Designing an antibody against an MbtH domain protein

The target was an MbtH domain protein from Xanthomonadales, possibly one domain of a longer chain. Its site consisted mainly of β-strands and loops, with a little helix. The binder was an antibody Fv, numbered here sequentially along each chain. Nothing was tested at the bench: all structures and effects on binding were model predictions.

Target sequence: MVDVVEFLSSGDHPVELSRYASAGELQSRIERGYVLVKFTDTRGGTELGVRLDKSRCAIDGADFDKAAGRVRLLGTLTLDFVDVECEVDIDVASLAGQGRIRVLDAAAATHH

Starting design: VH: DVQLQESGPSLVKPSQTLSLTCSVTGDPFMINALSWIRKFPGNRLEYMGYVYNGGSEGYNPSLKSRISITRDTSKNQYYLDLNSVTTEDTATYYCANNDGDYWGQGTLVTVSA VL: DIVLTQSPATLSVTPGNSVSLSCRASQSISSRLHWYQQKSHESPRLLIKYASTLESGIPSRFSGSGSGTDFTLSINSVETEDFGMYFCQQSSSSLYTFGGGTKLEIK

In silico complex, binder last:
Amino acid sequence: MVDVVEFLSSGDHPVELSRYASAGELQSRIERGYVLVKFTDTRGGTELGVRLDKSRCAIDGADFDKAAGRVRLLGTLTLDFVDVECEVDIDVASLAGQGRIRVLDAAAATHH
Amino acid sequence: DVQLQESGPSLVKPSQTLSLTCSVTGDPFMINALSWIRKFPGNRLEYMGYVYNGGSEGYNPSLKSRISITRDTSKNQYYLDLNSVTTEDTATYYCANNDGDYWGQGTLVTVSA
Amino acid sequence: DIVLTQSPATLSVTPGNSVSLSCRASQSISSRLHWYQQKSHESPRLLIKYASTLESGIPSRFSGSGSGTDFTLSINSVETEDFGMYFCQQSSSSLYTFGGGTKLEIK
Repeated sequence: MVDVVEFLSSGDHPVELSRYASAGELQSRIERGYVLVKFTDTRGGTELGVRLDKSRCAIDGADFDKAAGRVRLLGTLTLDFVDVECEVDIDVASLAGQGRIRVLDAAAATHH
Repeated sequence: DVQLQESGPSLVKPSQTLSLTCSVTGDPFMINALSWIRKFPGNRLEYMGYVYNGGSEGYNPSLKSRISITRDTSKNQYYLDLNSVTTEDTATYYCANNDGDYWGQGTLVTVSA
Repeated sequence: DIVLTQSPATLSVTPGNSVSLSCRASQSISSRLHWYQQKSHESPRLLIKYASTLESGIPSRFSGSGSGTDFTLSINSVETEDFGMYFCQQSSSSLYTFGGGTKLEIK
């Protein structure tokens, strides 16, 4: 079995925001401070609930009314005991992009 | 916050299938993966398996031929099915977040003729 | 499977004294070792994750140490509410395993 935290913390991975039907719905979820992000290159996909840090998100490059531009979203979650940061760069028209996680506790990140 | 609760029969006969439900209330997005754990008489804990929200699952090899863990995201429910039970399957069954931070109350299931 | 061996099986202590509980893994699990408390008629409660990180809301008299194969849970100045079962659990593989437990009881 592959360690999901180790896999997703190594480089960039394709992501989709598959729970949202529109850019408007995405905008509403960003405003509420939570987004669901699906990493699509694990078996069956891995969908993660990310608690956004709004001060570290960049949404100025998006027009949610026209479904255009890009957003960069950053937040945190716990995955299989590991506290992680999740960062995604999303094309607003397709609701897809690239993402990665980073382990927040250096002791928890030790893998030998 | 999130709360988990197990439900199902407390008595099952040998050779039958044990079926349990874990209901999630509160903020279901706090659960990325749900696991089932059982505690035998004598305080031994056994991790039975898990299912991720994407549907990826894994099972304890000792149970692999008899166990199924599934989910219904529209109902925020997770299910345990354990086939062909014997008296050795008598235990308290728990559902838990796979991060170990949220557990159901547990439900005692007795397997007896 | 990764086997976790807890010792002692039972530990009798007078409230106010300090104790240490041992968990030994059959192979290196780095720091991927977690500690739970389970009191009578309750569900397990996560105390410590990653060998030494105290969970929110857990009293500071609990602490953990170790890495690799040998791990210790310490309780400084045991209180009456601390009596019960203590389990270690590893997450080094997706098949989690638990130790056999240590019962902490009043002397």

Each round altered the template, meaning the best design so far, and was compared with it.

Round 1. Light-chain R32Q + S94D replaced an arginine that formed a salt bridge with target D3 and a serine that packed on target M1. The pair was predicted to destabilize the complex greatly and was dropped. No reliable pose emerged. Removing a positive charge and adding a negative one may have suited this acidic end of the target poorly.

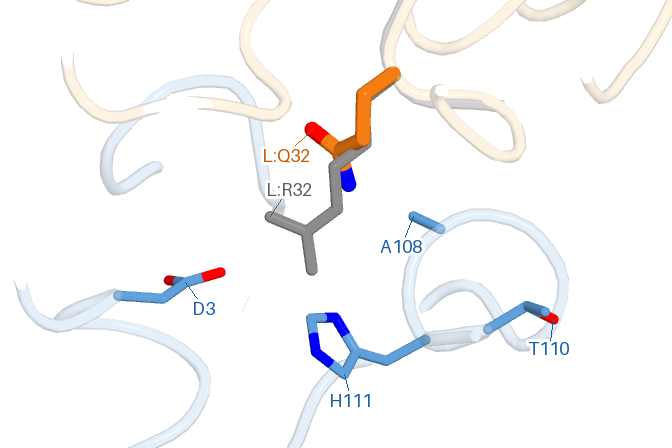
Light-chain R32Q, laid onto the template's pose near target D3, A108, T110 and H111, with the old side chain gray, the new one orange and target residues blue. Each close-up shows one of several predicted models, with close polar atoms joined by dashes; the text follows the consensus of the predictions, so the two can differ.

Round 2. Light-chain S30R lengthened a CDR-L1 residue that grazed target T110. Predicted affinity stayed about level, and the template stood. The arginine only brushed target E6, H111 and H112, apparently too peripheral to matter.

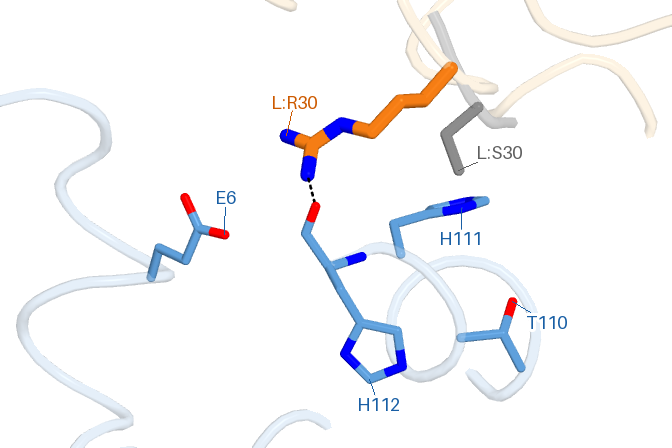
Light-chain S30R with target E6, T110, H111 and H112.

Round 3. Heavy-chain G54Y + D99E changed a glycine that skimmed target G44 and G45, and an aspartate that packed on target T78 and hydrogen-bonded to the backbone of D80 and F81. The modelled interaction got weaker, so neither was kept. The pose was uncertain. Glutamate's extra carbon could have misplaced those bonds, though the tyrosine may also have contributed.

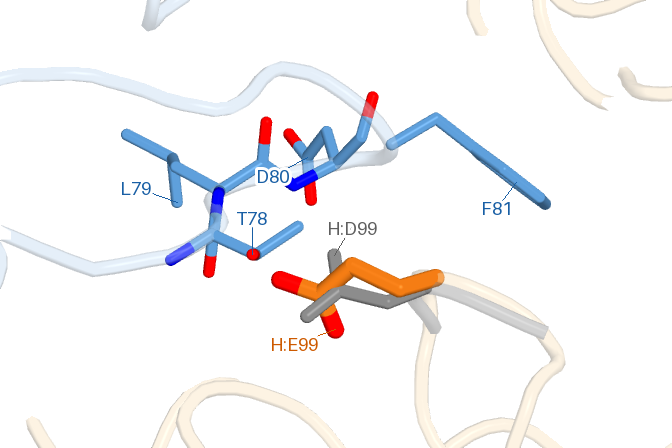
Heavy-chain D99E, laid onto the template's pose near target T78, L79, D80 and F81.

Round 4. Heavy-chain S56L + G100R enlarged residues lying lightly against target R43 and F81, respectively. Predicted affinity decreased sharply, and the pair was discarded. With no dependable pose, crowding near F81 was only a possible cause.

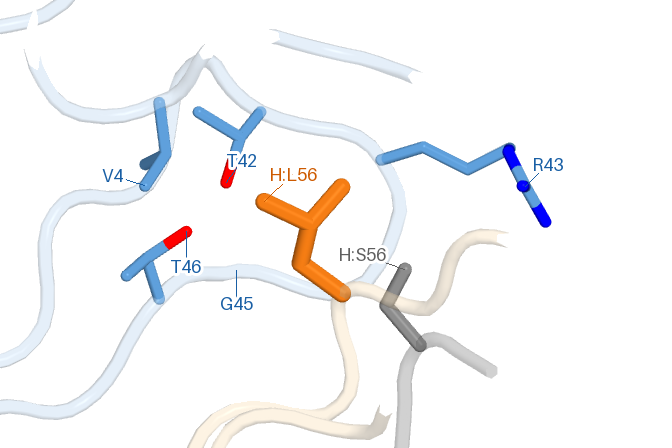
Heavy-chain S56L with target V4, T42, R43, G45 and T46.

Round 5. Heavy-chain G100L alone altered that same glycine beside target F81. It was predicted to destabilize the complex severely and was not retained. Again the model found no convincing pose. As both arginine and leucine had fared badly, this position probably needed glycine's small size or backbone freedom.

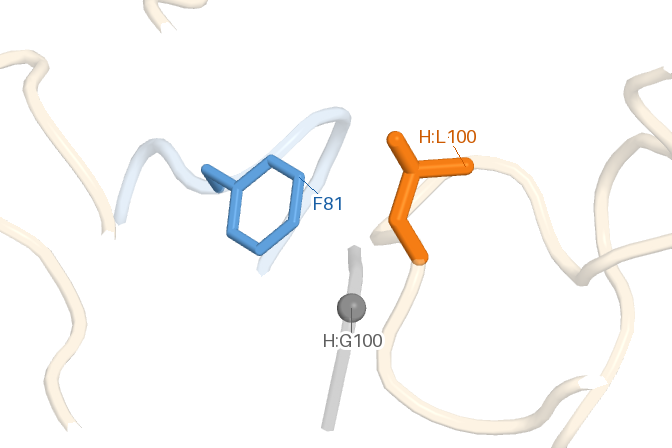
Heavy-chain G100L with target F81.

Round 6. Heavy-chain N53F + light-chain S30D replaced residues in marginal contact with target E47 and T110, respectively. The modelled interaction weakened, leaving the template in place. No trustworthy pose showed why, although an aromatic ring would be an unlikely partner for a glutamate.

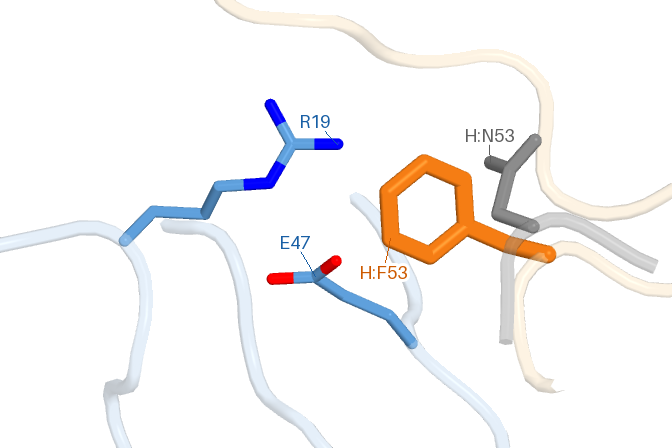
Heavy-chain N53F with target R19 and E47.

Round 7. Heavy-chain F29S + N32M changed CDR-H1, where the phenylalanine packed on target L36 and the asparagine packed on L48 and hydrogen-bonded to the target backbone at G49 and T78. A large decrease in predicted affinity ruled the pair out. The pose was unresolved, but serine offers little packing surface and methionine cannot reproduce an amide's hydrogen bonds, so either could have hurt.

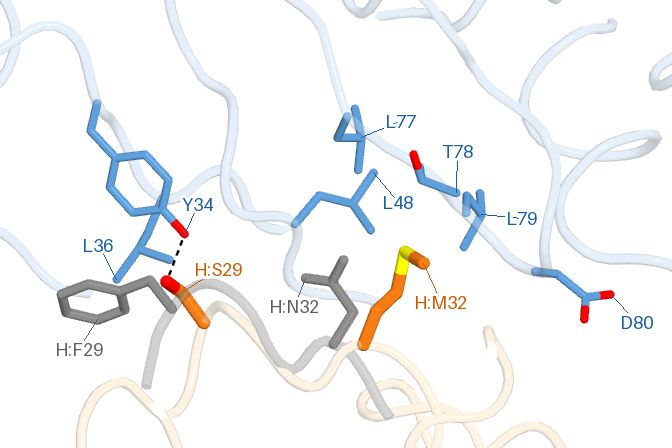
Heavy-chain F29S + N32M with target Y34, L36, L48 and L77 through D80.

Round 8. Heavy-chain G54S + N98V altered the glycine near target G44 and G45 and an asparagine that grazed target D80 and F81. The modelled interaction became much weaker, and both were set aside. No clear pose was obtained. Valine may have removed a useful polar group near D80, but its effect was not isolated.

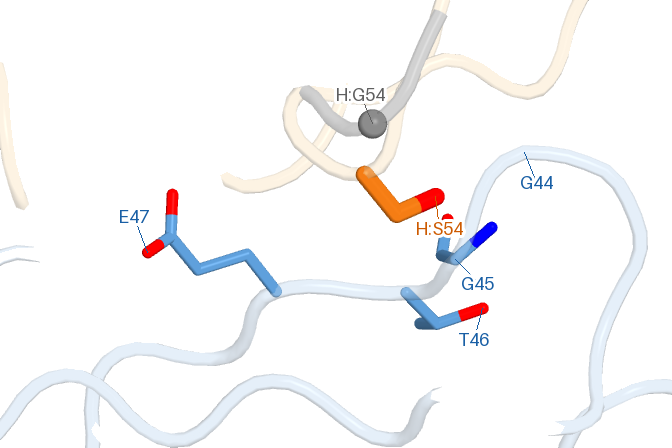
Heavy-chain G54S, laid onto the template's pose near target G44, G45, T46 and E47.

Round 9. Heavy-chain Y50F removed the hydroxyl from a tyrosine just touching target M1. Predicted affinity decreased, so the tyrosine stayed. The variant lacked a reliable pose, and such a faint original contact did not explain the loss.

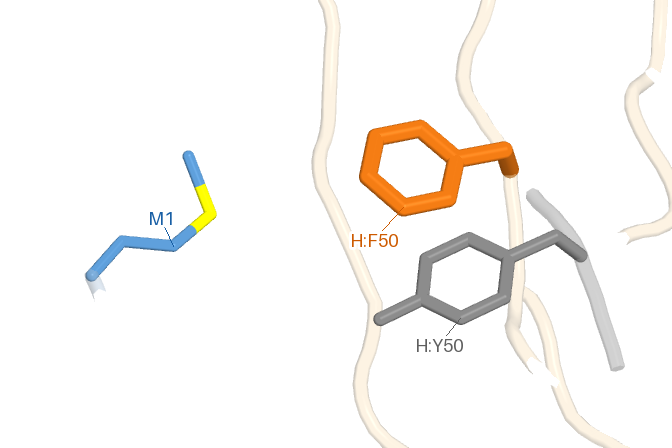
Heavy-chain Y50F with target M1.

Round 10. Light-chain Y50N + S94V replaced a tyrosine packed on target F81, V82 and A108, and the serine on target M1. Together they were predicted to stabilize the complex, and this became the template. Light-chain N50 hydrogen-bonded to the backbone of target F81, while V94 made no lasting contact. Heavy-chain F29, M30 and Y52 gained packing on target R19, Y34 and V4, respectively. Light-chain R32 lost its salt bridge, and heavy-chain N32 its bond to target T78. The smaller amide may have let the antibody settle differently, though neither change was tried alone.

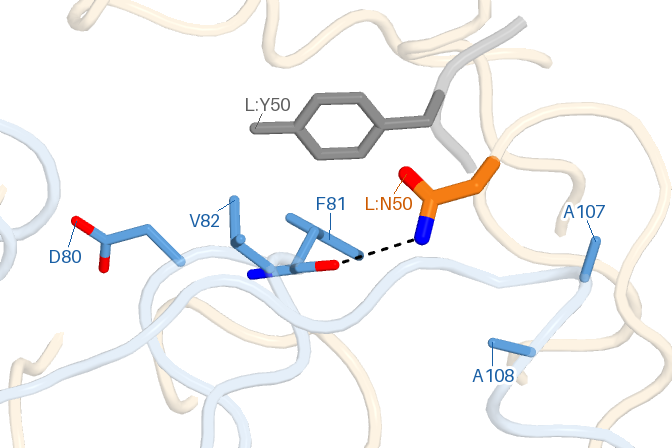
Light-chain Y50N with target D80, F81, V82, A107 and A108.

Round 11. Heavy-chain Y50Q + Y52N removed rings from CDR-H2: Y50 now packed on target M1, while Y52 packed on target V4 and D80 and hydrogen-bonded to D80. The modelled interaction got weaker, and the template was unchanged. Neither amide held a steady contact, probably for lack of reach. Heavy-chain N32 also left target L48, although light-chain R32 regained its salt bridge.

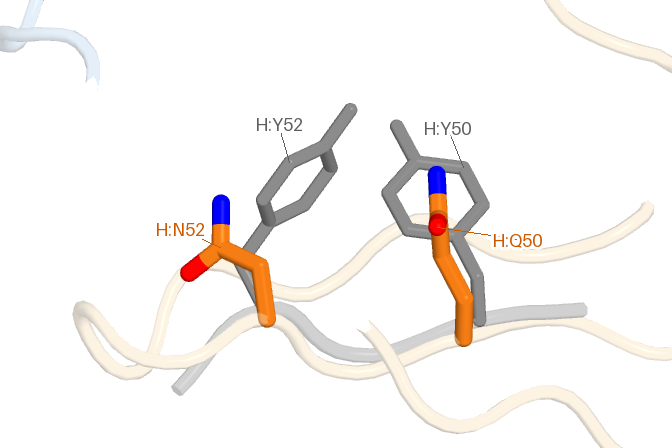
Heavy-chain Y50Q + Y52N, with the old binder laid onto the new pose and no target residue near enough to draw.

Round 12. Heavy-chain F29E + light-chain R32I replaced the ring packed on target R19 and L36 and an arginine now merely brushing target V82. Predicted affinity was essentially unchanged, and the pair was not adopted. The glutamate formed a salt bridge with target R29, bonded through the backbone to target Y34, and packed on Y34 and L36. The isoleucine had no steady partner. Polar contacts may have compensated for the missing ring.

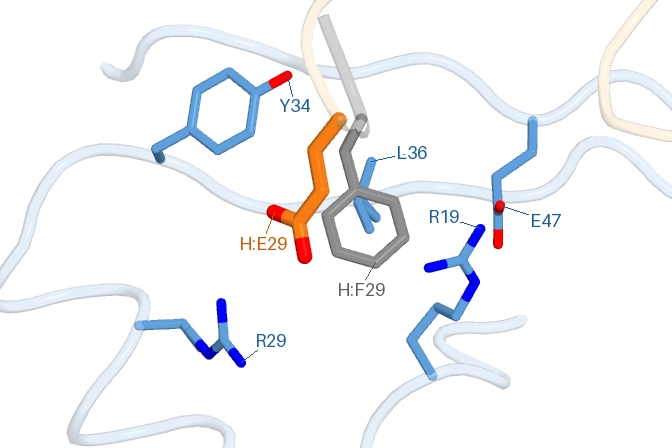
Heavy-chain F29E with target R19, R29, Y34, L36 and E47.

Round 13. Light-chain R32K + Y96R changed the arginine near target V82 and a tyrosine packed on target F81. The modelled interaction was about as strong as before, so the template remained. The lysine formed a salt bridge with target D3 and the new arginine with target D80. Lost packing, at F81 and by heavy-chain F29, M30 and Y52, plausibly offset these gains.

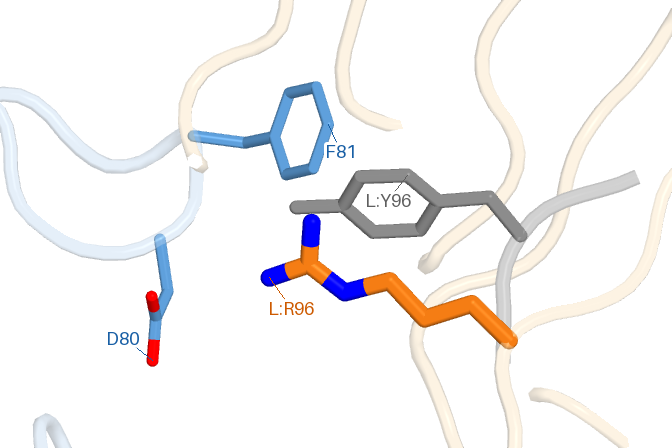
Light-chain Y96R with target D80 and F81.

Round 14. Heavy-chain F29Y + G54L altered the ring on target R19 and L36 and the glycine skimming target R43, G44 and G45. Predicted affinity increased, and both were carried forward. The tyrosine hydrogen-bonded to target R29 and packed on it, Y34 and L36. The leucine packed on target K38, G45 and E47, plausibly using the nonpolar stems of the charged side chains. Either could have helped; the earlier tyrosine and serine at heavy-chain 54 had come with other changes, preventing a clean comparison.

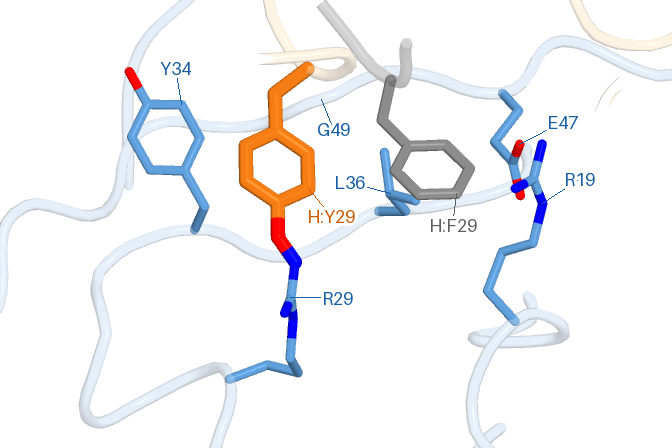
Heavy-chain F29Y with target R19, R29, Y34, L36, E47 and G49.

Round 15. Heavy-chain Y29I + D99Y replaced the tyrosine on target R29, Y34 and L36, and the aspartate bonded to the backbone of target D80 and F81 despite D80's like charge. The pair was predicted to destabilize the complex strongly and was dropped. The isoleucine kept only Y34, and the new tyrosine packed along target T78 to F81 without the backbone bonds. The pose shifted: light-chain L46 and Q89 left F81, and heavy-chain Y52 lost its bond to D80, which paired with light-chain R32. Together with round 3, this suggested that aspartate's short, polar side chain mattered.

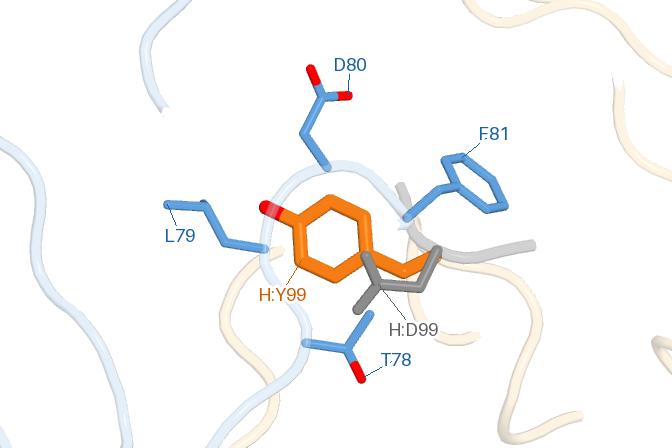
Heavy-chain D99Y with target T78, L79, D80 and F81.

Round 16. Heavy-chain P28S replaced a CDR-H1 proline with no steady target contact. The modelled interaction got much stronger, and the variant became the template. The serine made no lasting contact either, but neighbouring heavy-chain Y29 gained target G49 and left R29 and L36. These contacts hardly explained so large a gain; releasing proline's backbone constraint may have let the loop sit better.

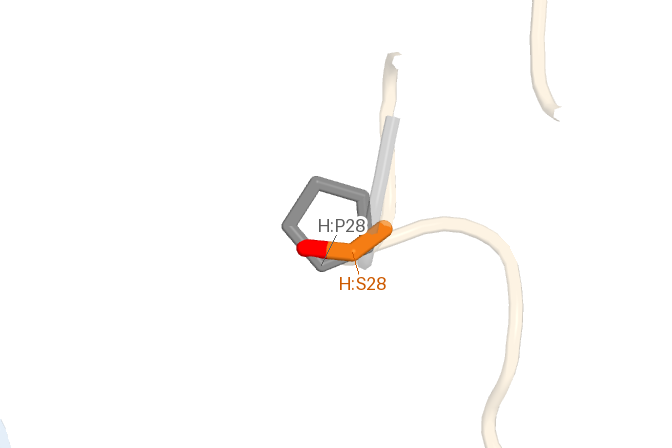
Heavy-chain P28S, with no target residue near enough to draw.

The best design carried heavy-chain P28S + F29Y + G54L and light-chain Y50N + S94V. Its predicted affinity was far above the starting design's, and its interface was modelled with confidence.

Final design: VH: DVQLQESGPSLVKPSQTLSLTCSVTGDSYMINALSWIRKFPGNRLEYMGYVYNLGSEGYNPSLKSRISITRDTSKNQYYLDLNSVTTEDTATYYCANNDGDYWGQGTLVTVSA VL: DIVLTQSPATLSVTPGNSVSLSCRASQSISSRLHWYQQKSHESPRLLIKNASTLESGIPSRFSGSGSGTDFTLSINSVETEDFGMYFCQQSSSVLYTFGGGTKLEIK

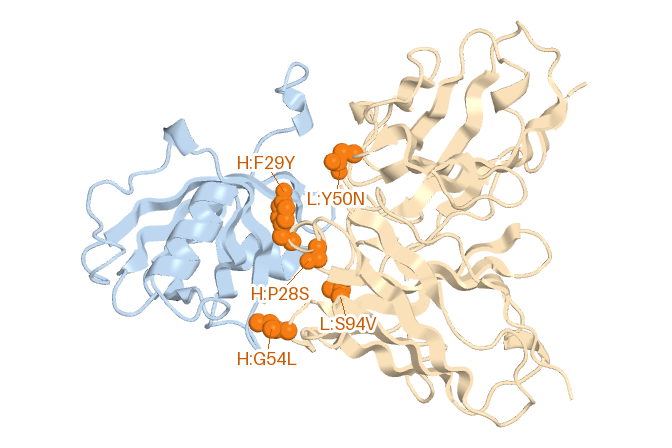
The whole final complex, with the target pale blue, the binder pale orange and side chains differing from the start as orange spheres.

The predictions favored an interface centred on target D80 and F81. The F81 ring was enclosed by light-chain H34, L46, Q89, S91 and Y96, and nearby target D83 paired with light-chain K49. Short polar side chains suited the target's backbone: heavy-chain D99 at D80 and F81, light-chain N50 at F81, and heavy-chain N32 at G49 and T78. Heavy-chain Y52 and N98 also hydrogen-bonded to D80. Along the strands, the preferred design placed a tyrosine at heavy-chain 29 against target Y34 and G49, with serine rather than proline before it, and a leucine at heavy-chain 54 against target K38 and G45 to E47.

The predictions argued against enlarging heavy-chain G100 or replacing heavy-chain Y50 and, less directly, against losing heavy-chain N32, Y52, N98 or D99, which were changed only in pairs. Variants that added salt bridges while giving up aromatic packing brought no predicted gain.